# Fitting a nanobody to an archaeal acylphosphatase

The site on this archaeal acylphosphatase poses a mixed chemical problem. A helix studded with positive and negative charges lies beside a β-strand offering backbone hydrogen bonds and nonpolar side chains. A binder must accommodate both, and burying a charge without a partner is costly.

Target: MVQVRVKFYGIVQGVFFRANTKRKAREMGINGYVRNMPDGSVEAVFEGDEKKVKEIIDWCSTKIHMARVTNVDVKYENIEEFSDFEIRY

Starting nanobody: QVQLQESGGGLVQAGGSLRLSCAASGRTDEIKYMGWFRQAPGKEREFVATISLERDIKYYTDSVKGRFTISRDNAKNTVYLQMNSLKPDDTAVYYCAASEKEVPVLLSDKEYQYWGQGTQVTVSS

Folding the sequences together gives this model.
């Protein structure tokens, strides 16, 4: 069990990034949240099995059709025990 | 079968800059990621930055965001780490690493098969 805070940069807002991230996280059993940031990035907090968290980071970086990710910042954090995955505003 | 050679380390005052280079040689056609890890005395080796060679996506640990830039020279199988605004906490041995794995963000040193010998970076106050 790990928690990773991720900021995705590039063309990531206004392209269904959060909706796709929420759907994929729920499919993979990953908890946490995703939100737009004022600087134009998208922040996600992924909490779950380490292998699956690594997989969703790669998936969000490469597989969201309308998005173009160029830079990704990552930070391991302490577990908070989230119970679901939601979009935050 | 892949050899990695780092260069560019040294001693610099806080606020200064260094540029690390890592040249890959040998059977490099299967390499998917190249990146940098660092190890300070008494600490575990930690992820710094990596680049997907096929997709040109750059990944950074939070503590170096805005200060370090990873880049590459496709023609020479070389990656660079431009380190600006260096802090004493950046003092470590920096290792170049490479991976043939296609699967996901390579934050763990366990995901890398090839390693350089390391280059010392020392940042004095």
């Amino acid at each position: 069990m790990v928690q990773v805070r991720v900021k995705f940069y590039g063309i990531v807002q206004g392209v269904f990034f959060r909706a796709n991230t929420k759907r994929k996280a729920r499919e993979m059993g990953i908890n946490g949240y995703v939100r737009n940031m004022p600087d134009g990035s998208v922040e996600a907090v992924f909490e779950g099995d380490e292998k699956k968290v690594k997989e969703i980071i790669d998936w969000c970086s490469t597989k969201i059709h309308m998005a173009r990710v160029t830079n990704v910042d990552v930070k391991y954090e302490n577990i908070e025990e989230f119970s679901d995955f939601e979009i935050r505003y | 079968q892949v050899q990695l050679q780092e260069s560019g380390g040294g001693l610099v005052q806080a606020g200064g800059s260094l540029r690390l280079s890592c040249a890959a040689s040998g059977r490099t056609d299967e390499i998917k990621y190249m990146g940098w890890f660092r190890q300070a005395p008494g600490k575990e080796r930690e992820f710094v930055a990596t680049i997907s060679l096929e997709r040109d996506i750059k990944y950074y640990t939070d503590s170096v965001k805005g200060r370090f830039t990873i880049s590459r020279d496709n023609a020479k199988n070389t990656v660079y780490l431009q380190m600006n605004s260096l802090k004493p906490d950046d003092t470590a041995v920096y290792y170049c690493a490479a991976s043939e794995k296609e699967v996901p963000v390579l934050l763990s040193d366990k995901e890398y098969q090839y390693w350089g010998q390391g280059t010392q970076v020392t940042v004095s106050s």

Nothing here was measured: all structures and binding effects are computational predictions. Numbering runs sequentially along each chain rather than following an antibody scheme. Each mutant was built on the current lead, the best design up to that point, and compared with it.

## 1. R55N/E111W

The binder's Arg55, in CDR2, formed a salt bridge with target Asp58 and rested against target Thr62. Its Glu111, in CDR3, paired with target Lys54. This mutant was predicted to weaken the interaction greatly and was dropped. No reliable binding pose emerged. Removing both ion pairs may have been responsible, as may the bulk of tryptophan.

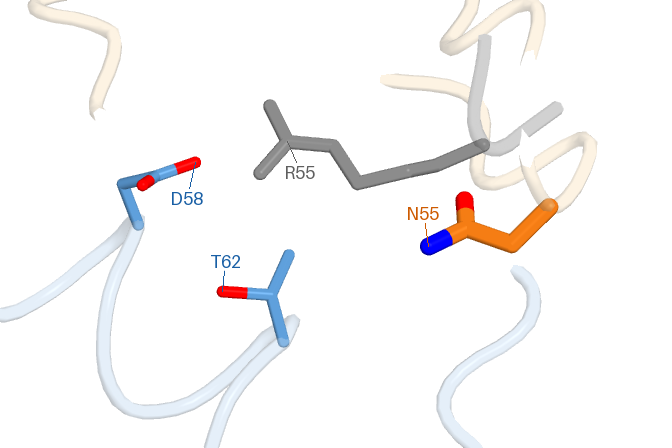
R55N is shown with target Asp58 and Thr62, with the old side chain gray, the new one orange and target residues blue, as in all close-ups. These views use one predicted model apiece and draw its polar contacts as dashes; the discussion ignores those that don't recur across predictions.

## 2. P104L/L107M

In the binder's CDR3, Pro104 lay against target Lys54 and Glu55, and Leu107 against target Val74 and Tyr76. The predicted binding outlook was negative, so the lead stayed. Leu104 only grazed target Lys54, although Met107 added target Lys75 to its contacts and binder Val105 reached Lys54. The looser fit at 104 may have outweighed those gains.

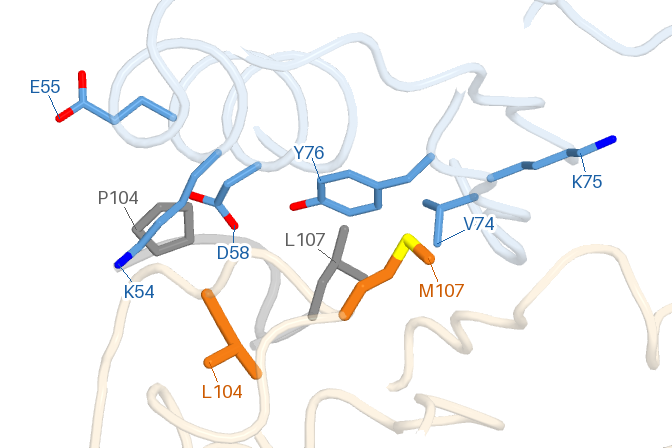
P104L/L107M is shown with target Lys54, Glu55, Asp58, Val74, Lys75 and Tyr76.

## 3. P104W/L107V

The same binder residues changed again, Pro104 on the target's helix and Leu107 on its strand. Predicted affinity decreased sharply, and the mutant was discarded. The complex could not be modelled with confidence. A rigid indole may have crowded the helix, or the shorter valine may have fallen short of the strand.

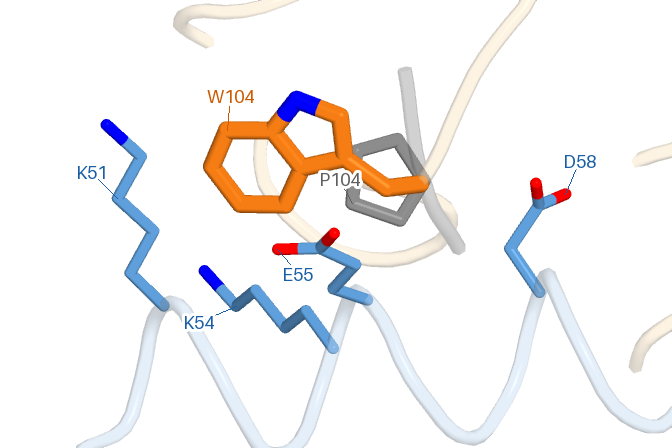
P104W is shown with target Lys51, Lys54, Glu55 and Asp58.

## 4. P104R

Here the binder's Pro104, which touched target Lys54 and Glu55, was changed alone. The computed effect on binding was roughly neutral, and the lead was retained. Arg104 leaned on the same two residues without forming a salt bridge. Proline was evidently not essential, and a long, flexible side chain could fit.

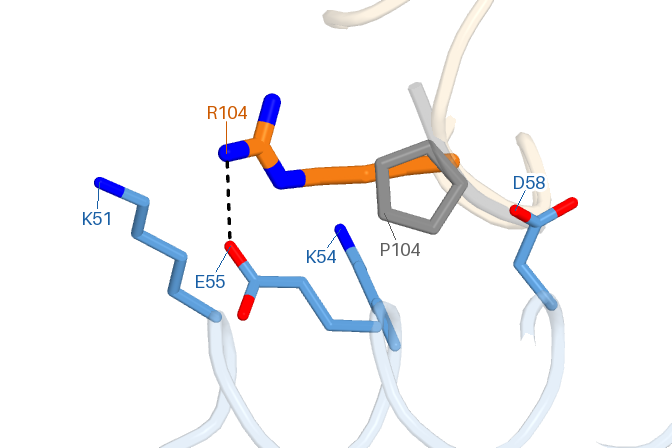
P104R is shown with target Lys51, Lys54, Glu55 and Asp58.

## 5. Y59R/E111Q

The binder's Tyr59, in CDR2, covered target Val72, while its Glu111 paired with target Lys54. This mutant was expected to bind far less avidly than the current lead and was set aside. It yielded no dependable pose. A charge probably suited the nonpolar valine poorly, though glutamine also removed the acid at 111.

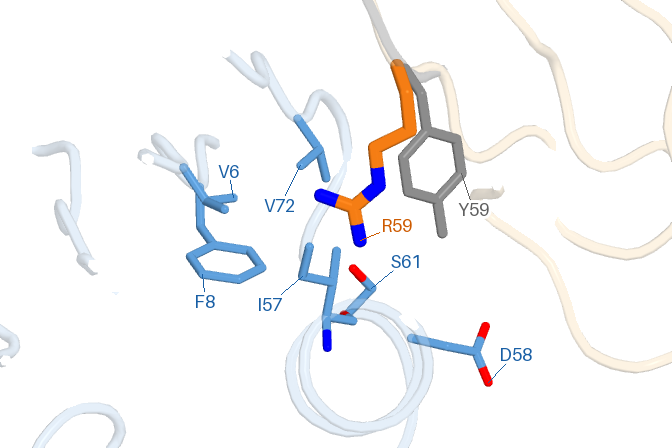
Y59R, laid onto the earlier design's pose, is shown with target Val6, Phe8, Ile57, Asp58, Ser61 and Val72.

## 6. R55K/L107V

The binder's Arg55 contacted target Asp58 and Thr62, and its Leu107 spanned target Val74 and Tyr76. The predicted consequence for complex formation was a loss, and neither change was kept. Lys55 held only Thr62, and Val107 only Tyr76. Binder Pro104 also left target Glu55, while binder Lys65 gained target Tyr9. Keeping the charge at 55 had not preserved the salt bridge, perhaps because lysine lacks arginine's reach.

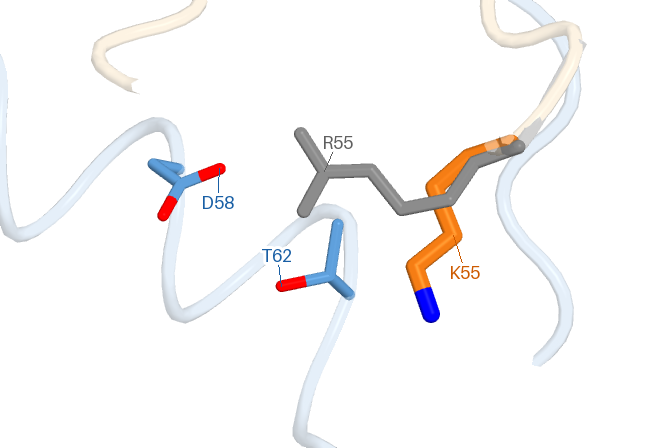
R55K is shown with target Asp58 and Thr62.

## 7. K58R

The binder's Lys58, in CDR2, made backbone-to-backbone hydrogen bonds with target Thr70 and Val72. K58R was predicted to strengthen the interaction and became the current lead. Arg58 made the same bonds, so the contacts did not explain the gain.

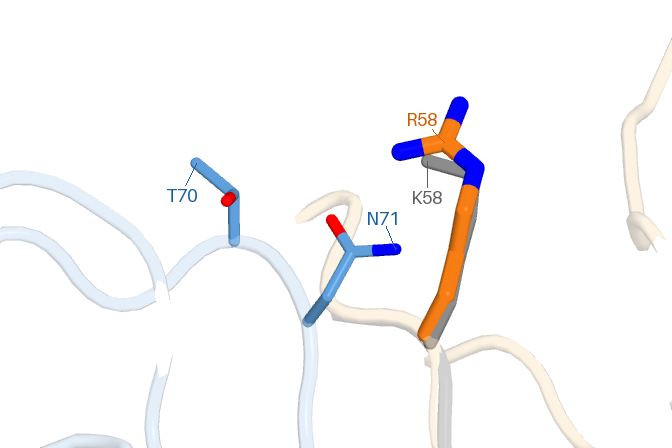
K58R is shown with target Thr70 and Asn71.

## 8. R55G/P104T

The binder's Arg55 engaged target Asp58 and Thr62, and its Pro104 met target Lys54 and Glu55. The modelled binding outlook was strongly negative, leaving the lead in place. Gly55 made no lasting contact, Thr104 merely brushed target Asp58, and binder Val105 lost target Ile57 and Asp58. Both loops seemed to have loosened their hold on the helix.

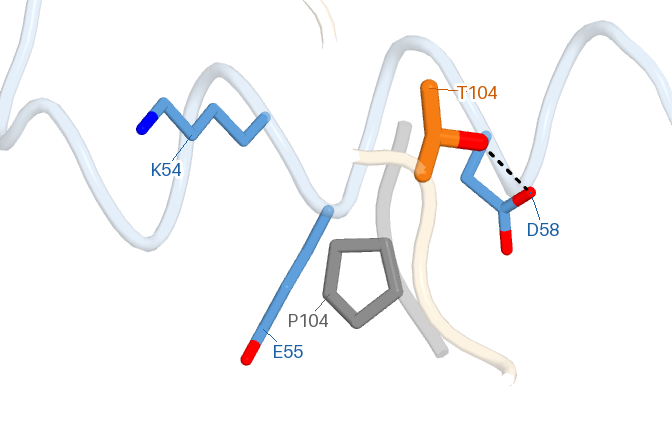
P104T is shown with target Lys54, Glu55 and Asp58.

## 9. S108T/E111D

In the current lead's CDR3, Ser108 scarcely reached target Lys54, and Glu111 no longer held a steady contact. The mutant's predicted affinity increased, and both changes were carried forward. Thr108 hydrogen-bonded to Lys54 and packed against it, Asp111 formed a salt bridge with it, and binder Val103 met target Asp58. Threonine's methyl and the shorter acid plausibly helped position two polar partners around the lysine.

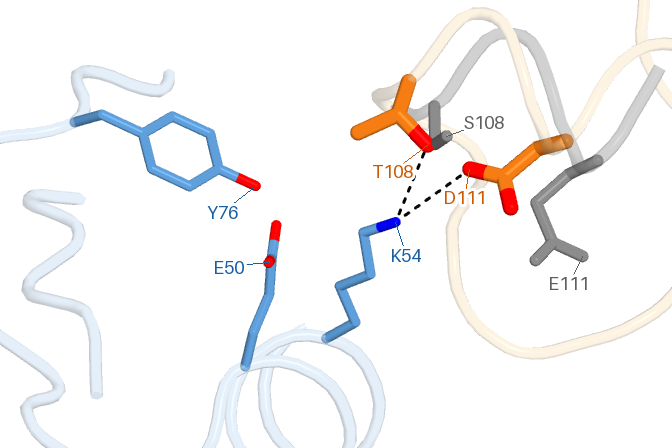
S108T/E111D is shown with target Glu50, Lys54 and Tyr76.

## 10. R58N/V105E

The binder's Arg58 paired through its backbone with target Thr70 and Val72, while Val105, in CDR3, sat against target Ile57 and Asp58. The computed effect on binding was severely detrimental, and the mutant was abandoned. No convincing pose remained. Glutamate beside a nonpolar residue and another acid was a likely culprit, although Asn58 may have contributed.

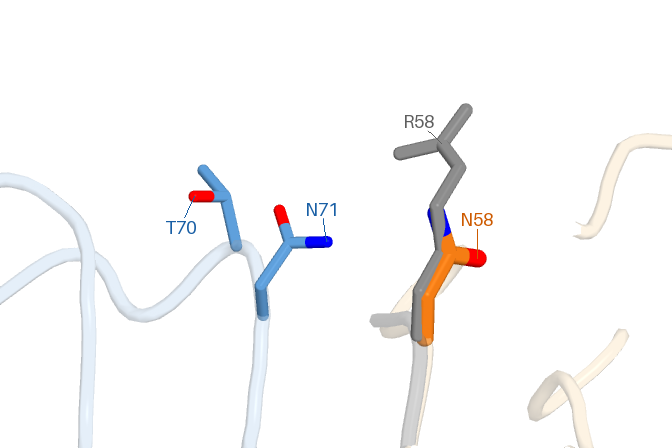
R58N is shown with target Thr70 and Asn71.

## 11. Y59E

In the current lead, Tyr59 lay on target Val72 and also hydrogen-bonded to target Ser61. The Y59E mutant was expected to bind much less avidly and was not kept. Its placement on the target was uncertain. This single change suggested, consistent with the earlier arginine, that a charged side chain could not replace the ring and its hydroxyl.

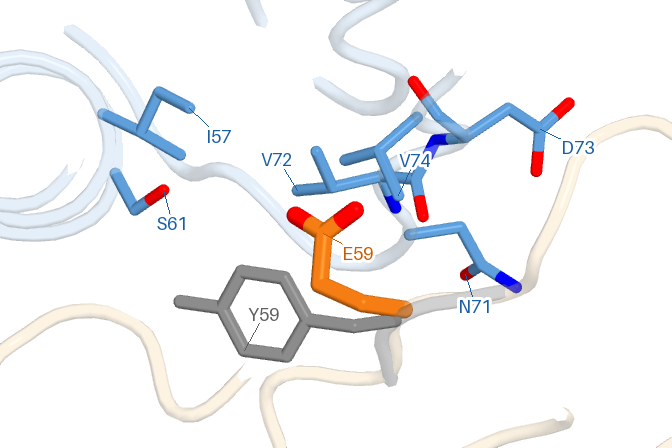
Y59E, laid onto the earlier design's pose, is shown with target Ile57, Ser61, Asn71, Val72, Asp73 and Val74.

## 12. R55L/I57L

In the binder's CDR2, Arg55 contacted target Asp58 and Thr62, and Ile57 nestled against target Ser61 and Val69. A large loss in complex formation was predicted, so the lead stood. Leu55 kept Thr62 but could not form the salt bridge, while Leu57 retained both neighbors and added target Thr70. Extra nonpolar contact apparently did not compensate for losing arginine or isoleucine's branched shape.

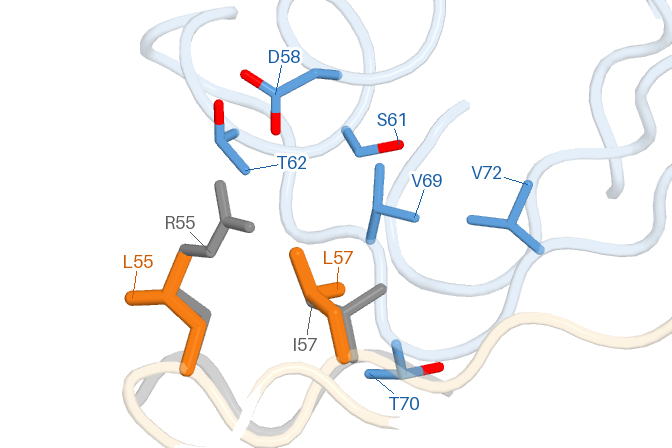
R55L/I57L is shown with target Asp58, Ser61, Thr62, Val69, Thr70 and Val72.

## 13. L107M/T108S

The binder's Leu107 now touched only target Val74, and its Thr108 packed against and hydrogen-bonded to target Lys54. This pair was predicted to weaken the interaction and was dropped. Met107 kept Val74, but Ser108 hardly reached Lys54. Serine also carries a hydroxyl, so threonine's methyl probably helped hold that contact, though methionine may have shared the blame.

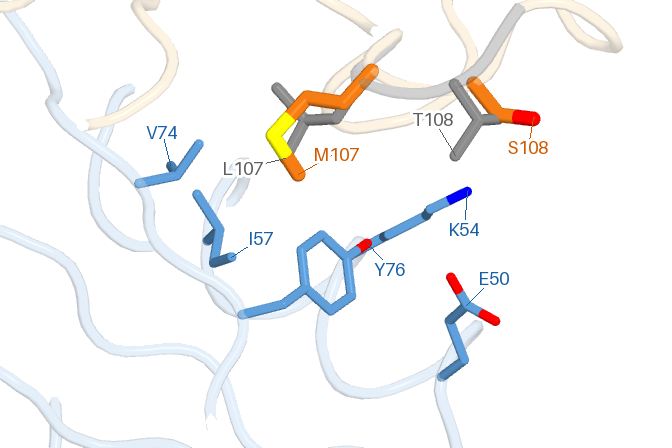
L107M/T108S is shown with target Glu50, Lys54, Ile57, Val74 and Tyr76.

## 14. P104T/L107I

The binder's Pro104 rested on target Lys54 and Glu55, and its Leu107 on target Val74. The predicted binding outlook was positive, and this mutant became the current lead. Thr104 hydrogen-bonded to the backbone of Lys54, and Ile107 reached both Val74 and target Tyr76. Binder Val105 gained a backbone bond to Lys54, while binder Val103 left target Asp58.

Replacing proline may have let the loop settle against the helix. P104T had fared badly alongside R55G in an earlier lead, so any benefit probably depended on the rest of the interface.

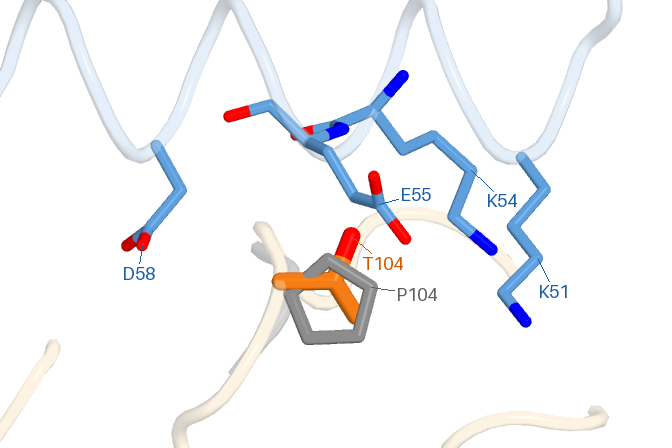
P104T is shown with target Lys51, Lys54, Glu55 and Asp58.

## 15. R58N/D111F

The binder's Arg58 made backbone bonds to target Thr70 and Val72, and its Asp111 paired with target Lys54. Computed affinity fell steeply, and the mutant was discarded. No trustworthy pose was found. Phenylalanine could not form the salt bridge, and asparagine, which is less suited to β-strands, may have disturbed the backbone pairing.

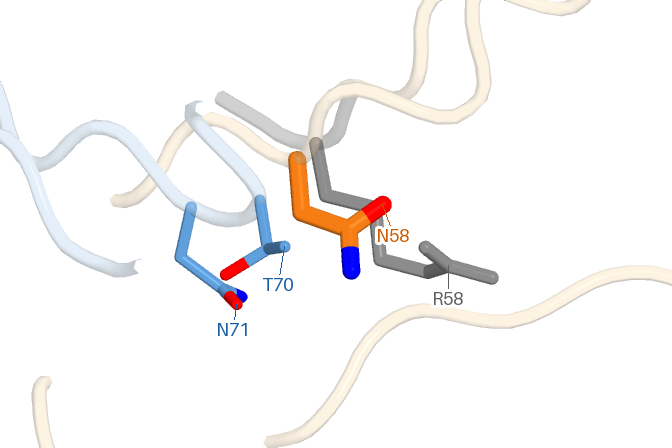
R58N is shown with target Thr70 and Asn71.

## 16. I57E/R58Y

The binder's Ile57 contacted target Ser61 and Val69, next to the backbone bonds from its Arg58 to target Thr70 and Val72. The predicted effect on binding was highly detrimental, and the lead was unchanged. The mutant had no well-defined pose. Placing a carboxylate against Val69 was probably costly, but tyrosine's role could not be separated.

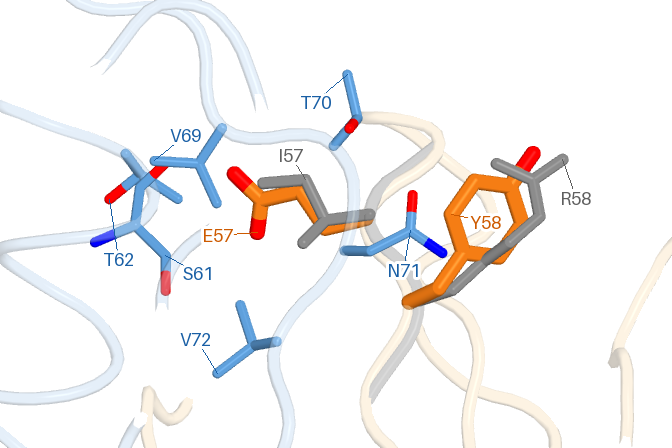
I57E/R58Y, laid onto the earlier design's pose, is shown with target Ser61, Thr62, Val69, Thr70, Asn71 and Val72.

## The final design

The best design was mutant 14, carrying K58R/P104T/L107I/S108T/E111D. It had a confidently modelled interface and was predicted to bind far better than the starting nanobody.

Final sequence: QVQLQESGGGLVQAGGSLRLSCAASGRTDEIKYMGWFRQAPGKEREFVATISLERDIRYYTDSVKGRFTISRDNAKNTVYLQMNSLKPDDTAVYYCAASEKEVTVLITDKDYQYWGQGTQVTVSS

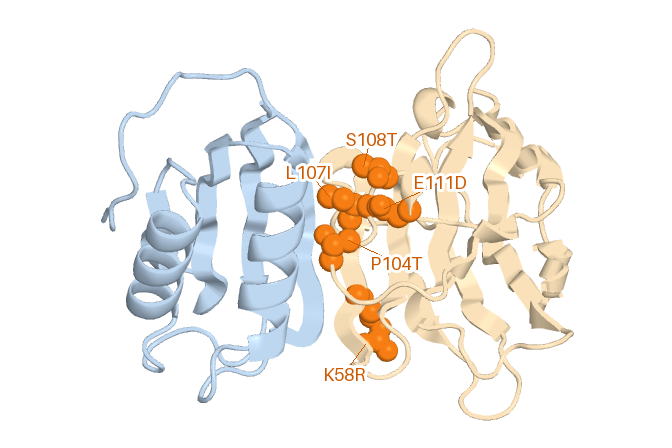
The whole final complex is shown with the target pale blue, the binder pale orange and side chains that differ from the start as orange spheres.

## What this target wants

Along the target's strand, the predictions favored backbone pairing from binder Arg58, Tyr60 and Asp62 to target Thr70, Val72 and Val74. Binder Ile57, Tyr59, Phe47 and Ile107 supplied nonpolar cover for target Val69, Val72, Val74 and Tyr76.

On the helix, they favored surrounding target Lys54 with compact partners: threonines at binder positions 104 and 108, the backbone of Val105, and aspartate at 111. Most of these arrived in pairs, so their individual contributions remained uncertain.

Every mutant that replaced binder Arg55 fared worse, though each carried a second change. Its salt bridge may not be the whole reason, since in the final model Arg55 had lost it and lay against target Thr62, near the like-charged Lys63.

The predictions argued most directly against glutamate at binder position 59. With less certainty, they also disfavored arginine there, acids at 57 and 105, asparagine or tyrosine at 58, tryptophan at 104, and neutral or aromatic replacements for the acid at 111.